Reading a nanobody interface with bleomycin resistance protein

The target is bleomycin resistance protein: MPKLGAVTPILRIFDVAKAHEFYLGFLGFEVRFQHRFDDNAPLYTGIARDGCELHLSEHHGDGSPGSHVRVEVADIAALHRELTAKKYRYARPGLEETPWGTREVTVDDPFGNRLTFSESTPAG

The starting binder is a nanobody of 116 residues: EVQLVESGGGLVQPGRSLTLSCAASGFTSPPVSMGWYRQAPGKQRELVAAILFIHTKYADSVKGRFTISRDNAKNSIYLQMNSLRPEDTALYYCAAQGWNMAEPYWGQGTQVTVSS

Modelled complex:
Amino acid sequence: MPKLGAVTPILRIFDVAKAHEFYLGFLGFEVRFQHRFDDNAPLYTGIARDGCELHLSEHHGDGSPGSHVRVEVADIAALHRELTAKKYRYARPGLEETPWGTREVTVDDPFGNRLTFSESTPAG
Amino acid sequence: EVQLVESGGGLVQPGRSLTLSCAASGFTSPPVSMGWYRQAPGKQRELVAAILFIHTKYADSVKGRFTISRDNAKNSIYLQMNSLRPEDTALYYCAAQGWNMAEPYWGQGTQVTVSS
Repeated sequence: MPKLGAVTPILRIFDVAKAHEFYLGFLGFEVRFQHRFDDNAPLYTGIARDGCELHLSEHHGDGSPGSHVRVEVADIAALHRELTAKKYRYARPGLEETPWGTREVTVDDPFGNRLTFSESTPAG
Repeated sequence: EVQLVESGGGLVQPGRSLTLSCAASGFTSPPVSMGWYRQAPGKQRELVAAILFIHTKYADSVKGRFTISRDNAKNSIYLQMNSLRPEDTALYYCAAQGWNMAEPYWGQGTQVTVSS
């Protein structure tokens, strides 16, 4: 039987320096690979943090601006403290409790992509 | 160890065809991308054709004449070069981008000479 595995979202970016500041500097992702067909070509890069892998692409057609991804997190409170301590100048995300039983931190990258980090609230 | 071995170069007359091959070995996982680059005497190395996932790119000067293909089972790429011109004369390099590597690996190159 075929079995589906992990998902690797491809997110559209428009400025490599701003993407690195947000994804590497702020969110703590690390680069796994980078690729350009030539010196002037759009960048395609794979990044990861723990079990979360994303690709970022300057290529037209690899994704639409405004993508929204949800990422499960163990210890969302610790993530919230980490992000708040970094004092990223364009965002100070809050820790929100949802009516459907999660605690969440939502951040927007500079390109209109949104990431929601989520942890289920214990039932009791 | 990672190795890229090009073959298929040679001396040919204008208008003829050649097929270049590049076999990759020593990668623990298939490379993220593979491609062909060339360098003529006195010039900088330039892209000829490359494959990254679903993206394939050709230099404008070779579009319609050259075709890149990839055989993942053999970890190889090929460059079919048709309607060769004297300006295609160059040392042709295979390049491969590995996972978790900052820089690509390069082969030693295979010479293509197009002359009457």

The site consists of target strands carrying R32, F33, H35, Y44 and H55, and loops carrying F37, D38, H59 and D62. The nanobody's CDR2 loop gathers around target F37, CDR1 meets target F33 and H35, and CDR3 lies by target R32 and F33. Residues are numbered sequentially along each chain, not by an antibody scheme.

All structures and changes in binding here are computed predictions, with nothing measured at the bench. Every mutation is in the binder, and each mutant is built on and compared with the best design so far, called the reference.

Binder L52, in CDR2, rests against target H35, F37 and Y44. What does L to V at position 52 do?

Result: The mutant scores below the reference and is set aside. It has no reliable pose, but valine may be too short to reach across these rings.

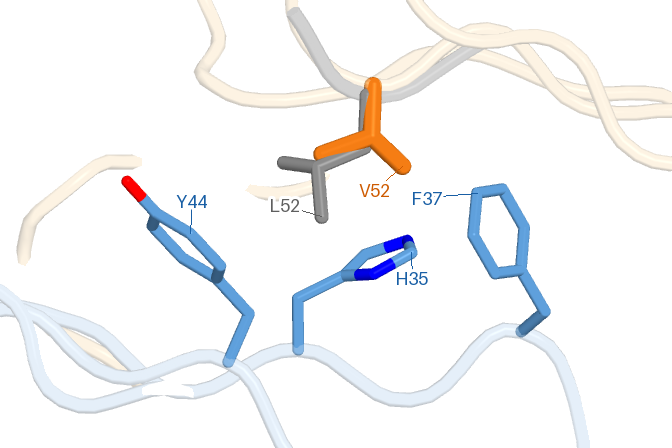
L to V at position 52, laid onto the earlier design's pose, with the old side chain gray, the new one orange, and target H35, F37 and Y44 blue. Each close-up shows one of several predicted models, with close polar atoms joined by dashes; the description keeps to bonds found in a majority of the models.

Binder M101, in CDR3, only grazes target R32. What follows from M to D at position 101?

Result: A large predicted gain makes this the new reference. D101 forms a backbone-to-backbone hydrogen bond with target R32, while binder F53 loses its packing against target F33 and H55. The new bond does not use the side chain, so aspartate may help indirectly, by shaping the loop or bringing negative charge near the arginine.

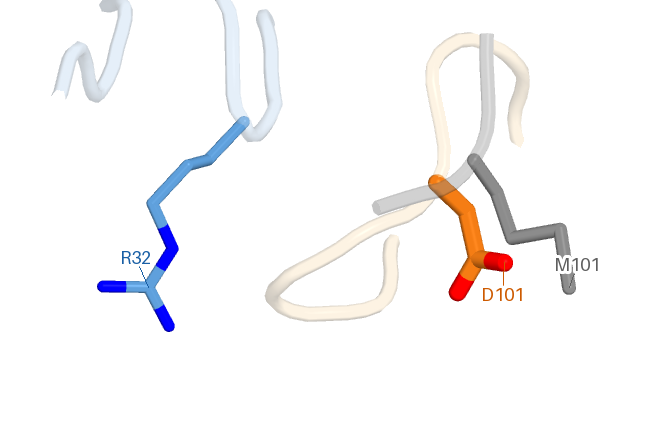
M to D at position 101, beside target R32.

Binder W99, also in CDR3, lies against target F33. How does W to F at position 99 fare?

Result: The mutant scores about level with the reference, which keeps W99. Phenylalanine still contacts target F33, suggesting that tryptophan's larger ring system adds little.

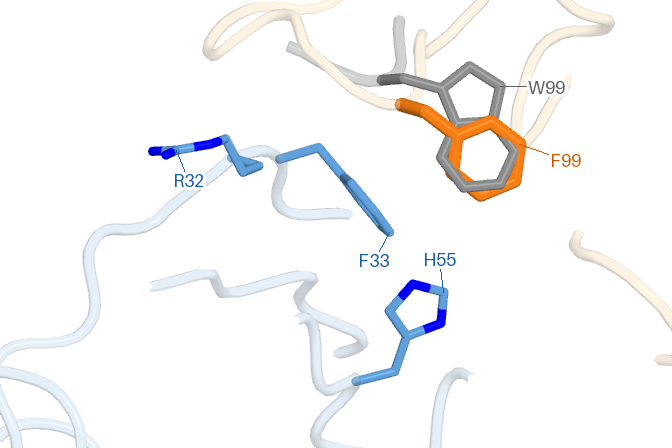
W to F at position 99, with target R32, F33 and H55.

Binder A50, in CDR2, touches target F37. What happens with A to L at position 50?

Result: The predicted effect is strongly negative, and no dependable pose emerges. A space that suits a methyl group probably cannot hold leucine.

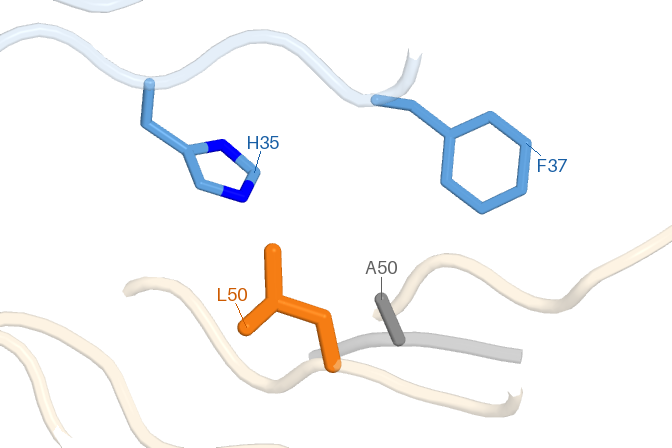
A to L at position 50, with target H35 and F37.

What about L to W at position 52, where the binder's leucine meets target H35, F37 and Y44?

Result: This mutant scores far below the reference and cannot be placed with confidence. Tryptophan is likely too bulky to fit among these rings.

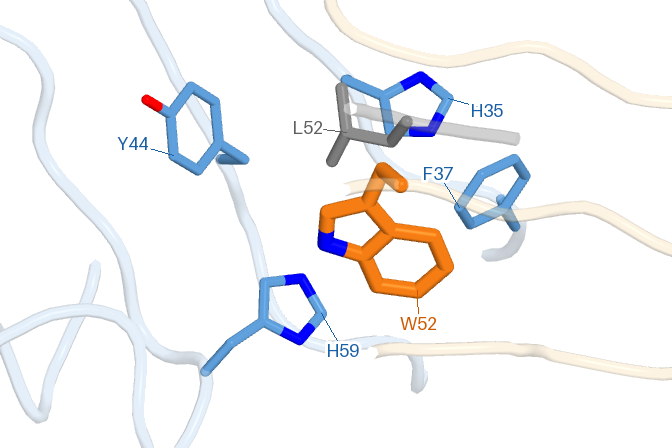
L to W at position 52, with target H35, F37, Y44 and H59.

Isoleucine is the same size as that leucine. How does L to I at position 52 suit the same target neighbours?

Result: The predicted loss is large, and the pose is uncertain. Shape seems to matter as well as volume, since isoleucine, like valine, branches closer to the backbone than leucine does.

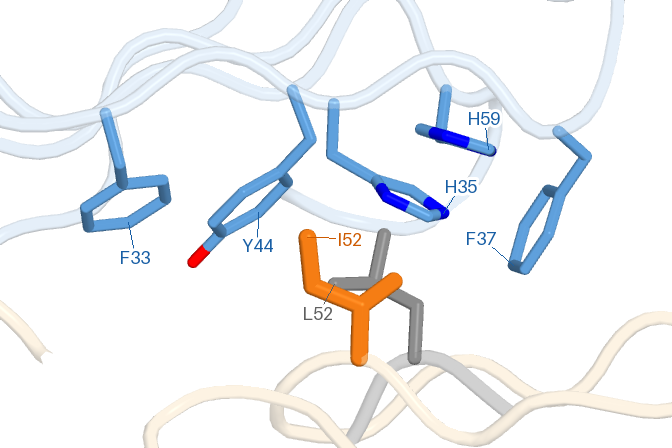
L to I at position 52, with target F33, H35, F37, Y44 and H59.

Binder K57, in CDR2, leans on target F37 and forms a salt bridge with target D38. What does K to R at position 57 bring?

Result: The prediction hardly changes, and K57 stays. Arginine keeps both interactions, presumably because it too has a flexible stem and a positive tip.

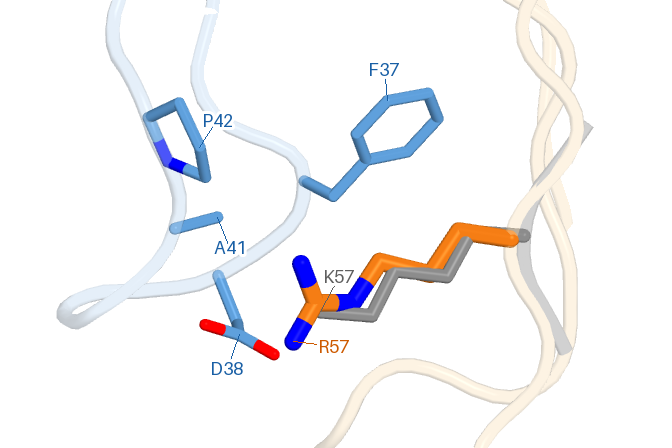
K to R at position 57, with target F37, D38, A41 and P42.

Binder Q97, in CDR3, sits against target F33. What comes of Q to Y at position 97?

Result: There is a large predicted loss, with no trustworthy pose to inspect. A rigid ring may not fit where the slimmer glutamine does.

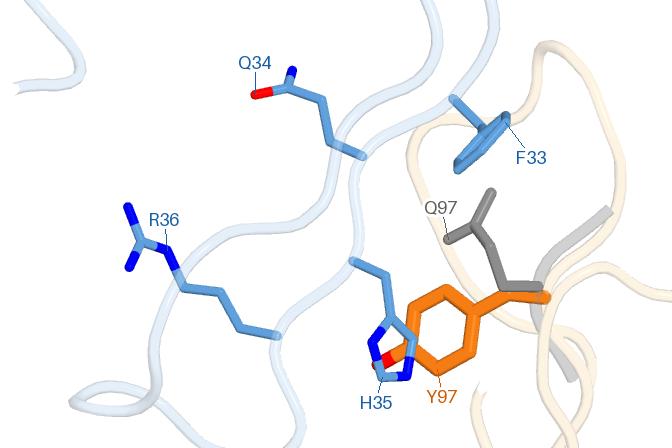
Q to Y at position 97, with target F33, Q34, H35 and R36.

How does K to W at position 57 turn out, given the lysine's contacts with target F37 and D38?

Result: It scores far below the reference, and its placement is unresolved. Unlike lysine and arginine, tryptophan cannot form a salt bridge, which may explain the loss along with its bulk.

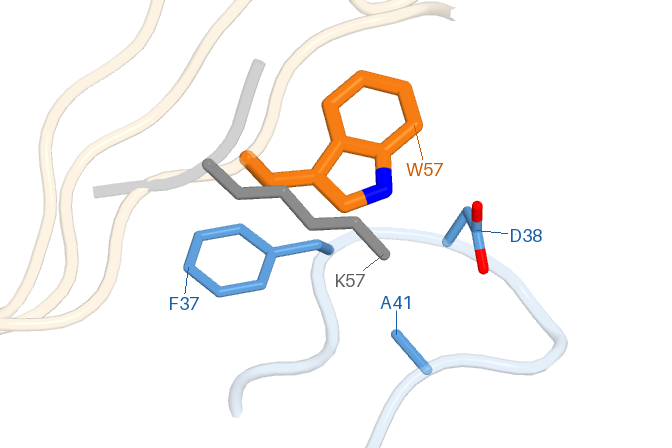
K to W at position 57, with target F37, D38 and A41.

Binder W99 still rests on target F33. What is the effect of W to D at position 99?

Result: The predicted effect is positive, and D99 joins D101 in the reference. D99 only brushes target R32 and F33, while binder F53 regains contact with target H55. A ring is apparently unnecessary here, and negative charge near target R32 may be worth more.

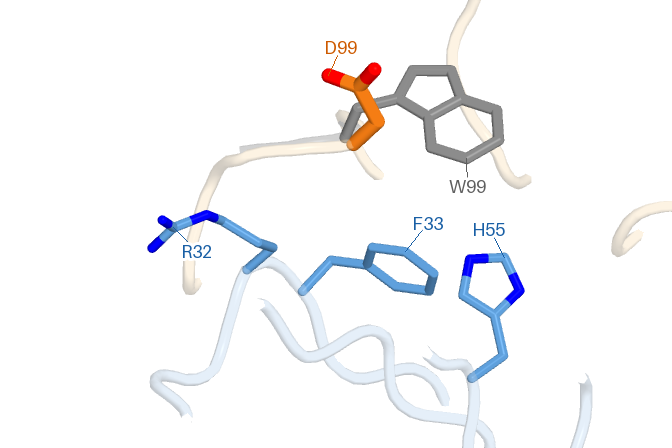
W to D at position 99, with target R32, F33 and H55.

With D99 in place, binder Q97 still contacts target F33. What does Q to Y at position 97 do in this setting?

Result: The mutant again scores far below the reference. Y97 lies against target H35 instead. Binder Y37, in the framework, loses its hydrogen bond to the backbone of target F37, and the backbone bond with target R32 passes from binder D101 to N100. The ring seems to push its surroundings out of alignment.

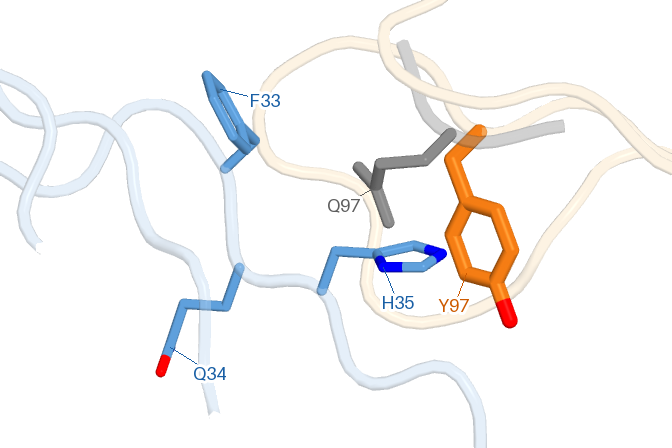
Q to Y at position 97, with target F33, Q34 and H35.

Binder S33, in CDR1, both touches target H35 and hydrogen bonds to it. What happens with S to V at position 33?

Result: A predicted loss leaves S33 in place. Valine still touches target H35 but has no hydroxyl for the bond. Binder D99 settles against target F33, and binder Y37 loses its bond to the target F37 backbone. The missing hydrogen bonds are the likely cost.

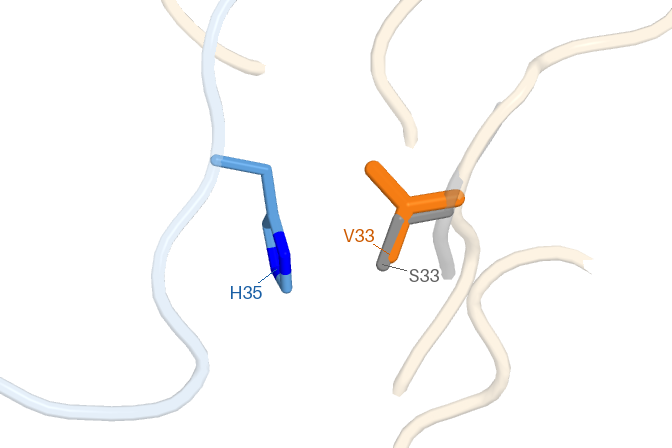
S to V at position 33, beside target H35.

What if the leucine among target H35, F37 and Y44 becomes a single ring, through L to F at position 52?

Result: The predicted effect is strongly negative, with no credible pose. As smaller, larger and differently branched residues all lose, this spot appears to need leucine's particular shape.

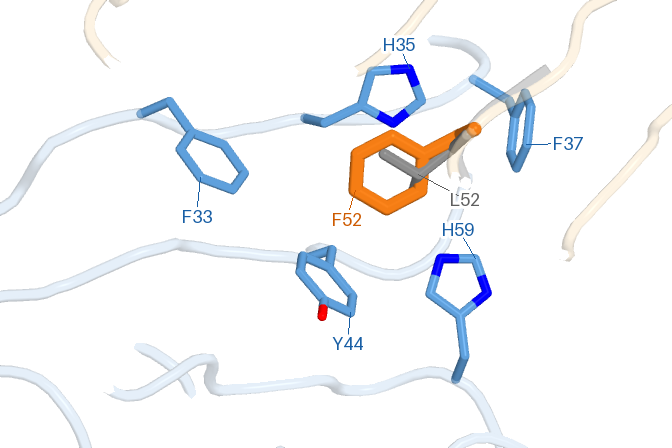
L to F at position 52, with target F33, H35, F37, Y44 and H59.

How does S to L at position 33 fare, replacing the serine that bonds to target H35?

Result: The mutant scores far below the reference, and its pose is in doubt. Leucine lacks the hydroxyl, as valine does, and its greater size probably adds crowding.

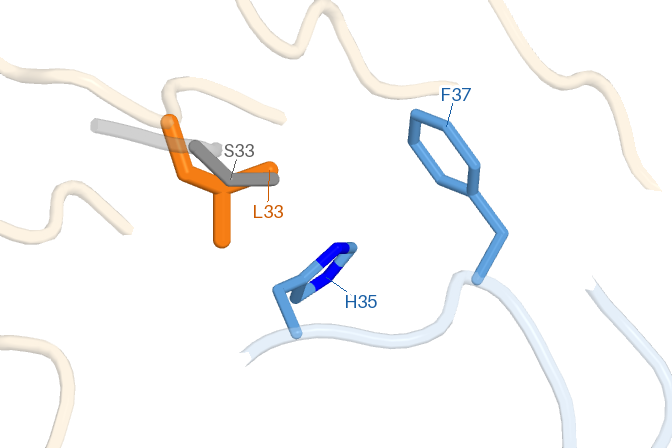
S to L at position 33, with target H35 and F37.

In the current reference, binder N100 of CDR3 makes only faint contact with target R32. What does N to Y at position 100 do?

Result: It brings a large predicted loss. Y100 lies against target R32 and hydrogen bonds to it, but binder D101 loses its backbone bond to that residue. The backbone pairing may matter more than the contacts that replace it.

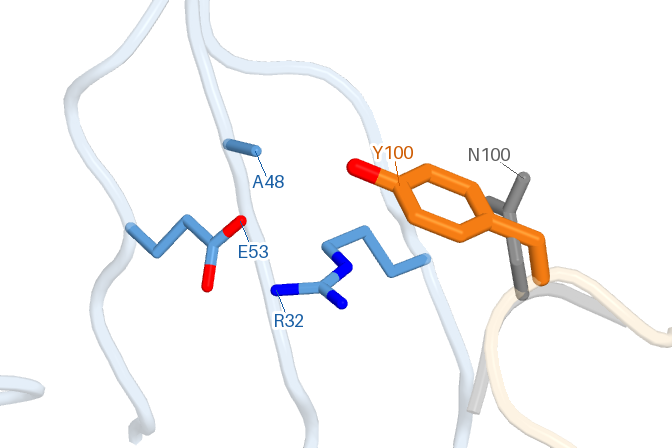
N to Y at position 100, with target R32, A48 and E53.

Binder A102, in CDR3, scarcely reaches target R32. What follows from A to L at position 102?

Result: The mutant scores above the reference and replaces it. L102 rests against target V31, so the longer side chain probably helps by covering a hydrophobic surface beyond alanine's reach.

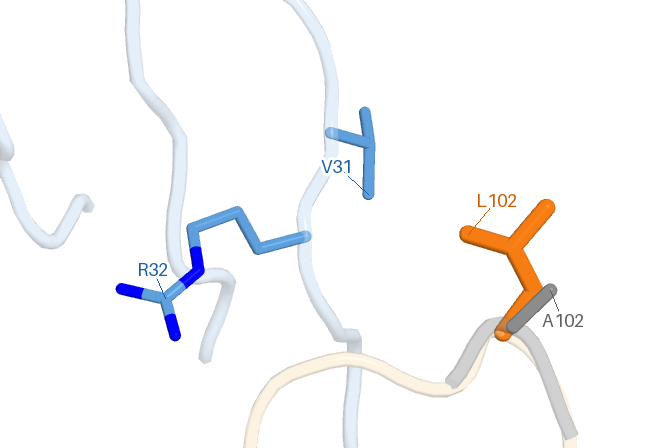
A to L at position 102, with target V31 and R32.

The best design overall carries D99, D101 and L102, scores far above the start, and has a confidently predicted interface: EVQLVESGGGLVQPGRSLTLSCAASGFTSPPVSMGWYRQAPGKQRELVAAILFIHTKYADSVKGRFTISRDNAKNSIYLQMNSLRPEDTALYYCAAQGDNDLEPYWGQGTQVTVSS

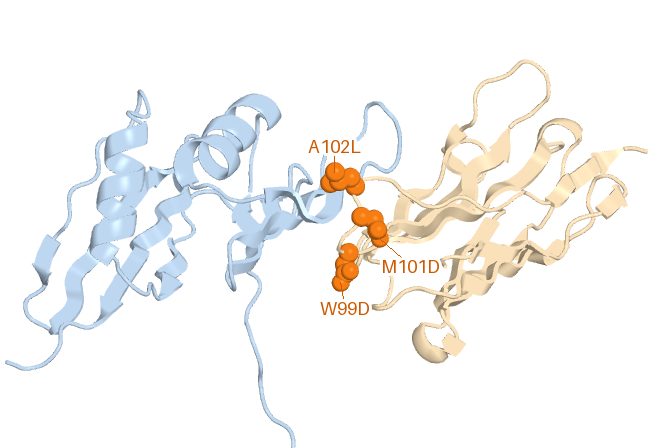
The whole final complex, with the target pale blue, the binder pale orange, and the side chains that differ from the start as orange spheres.

The predictions favor a closely fitted core around target H35, F37 and Y44. On the binder, that means a small alanine at position 50, leucine at 52, a hydrogen-bonding serine at 33, and lysine or arginine at 57 to pair with target D38. Other binder residues support this core in the final model, though no mutant tests them. V32 contacts target F33, Y37 bonds to the target F37 backbone, F53 meets target F33, Y44 and H55, and binder H55 bonds to target D62.

Along the target strand from V31 to F33, the predictions favor a CDR3 with glutamine at 97, aspartates at 99 and 101, and hydrophobic leucine at 102. In the final model, binder D99 makes a salt bridge and a backbone hydrogen bond with target R32, while binder D101 pairs with that arginine's backbone.

The changes to avoid in the binder, by these predictions, are added bulk at 50, reshaping the leucine at 52, hydrophobic replacements at 33, tryptophan at 57, and tyrosine at 97 or 100.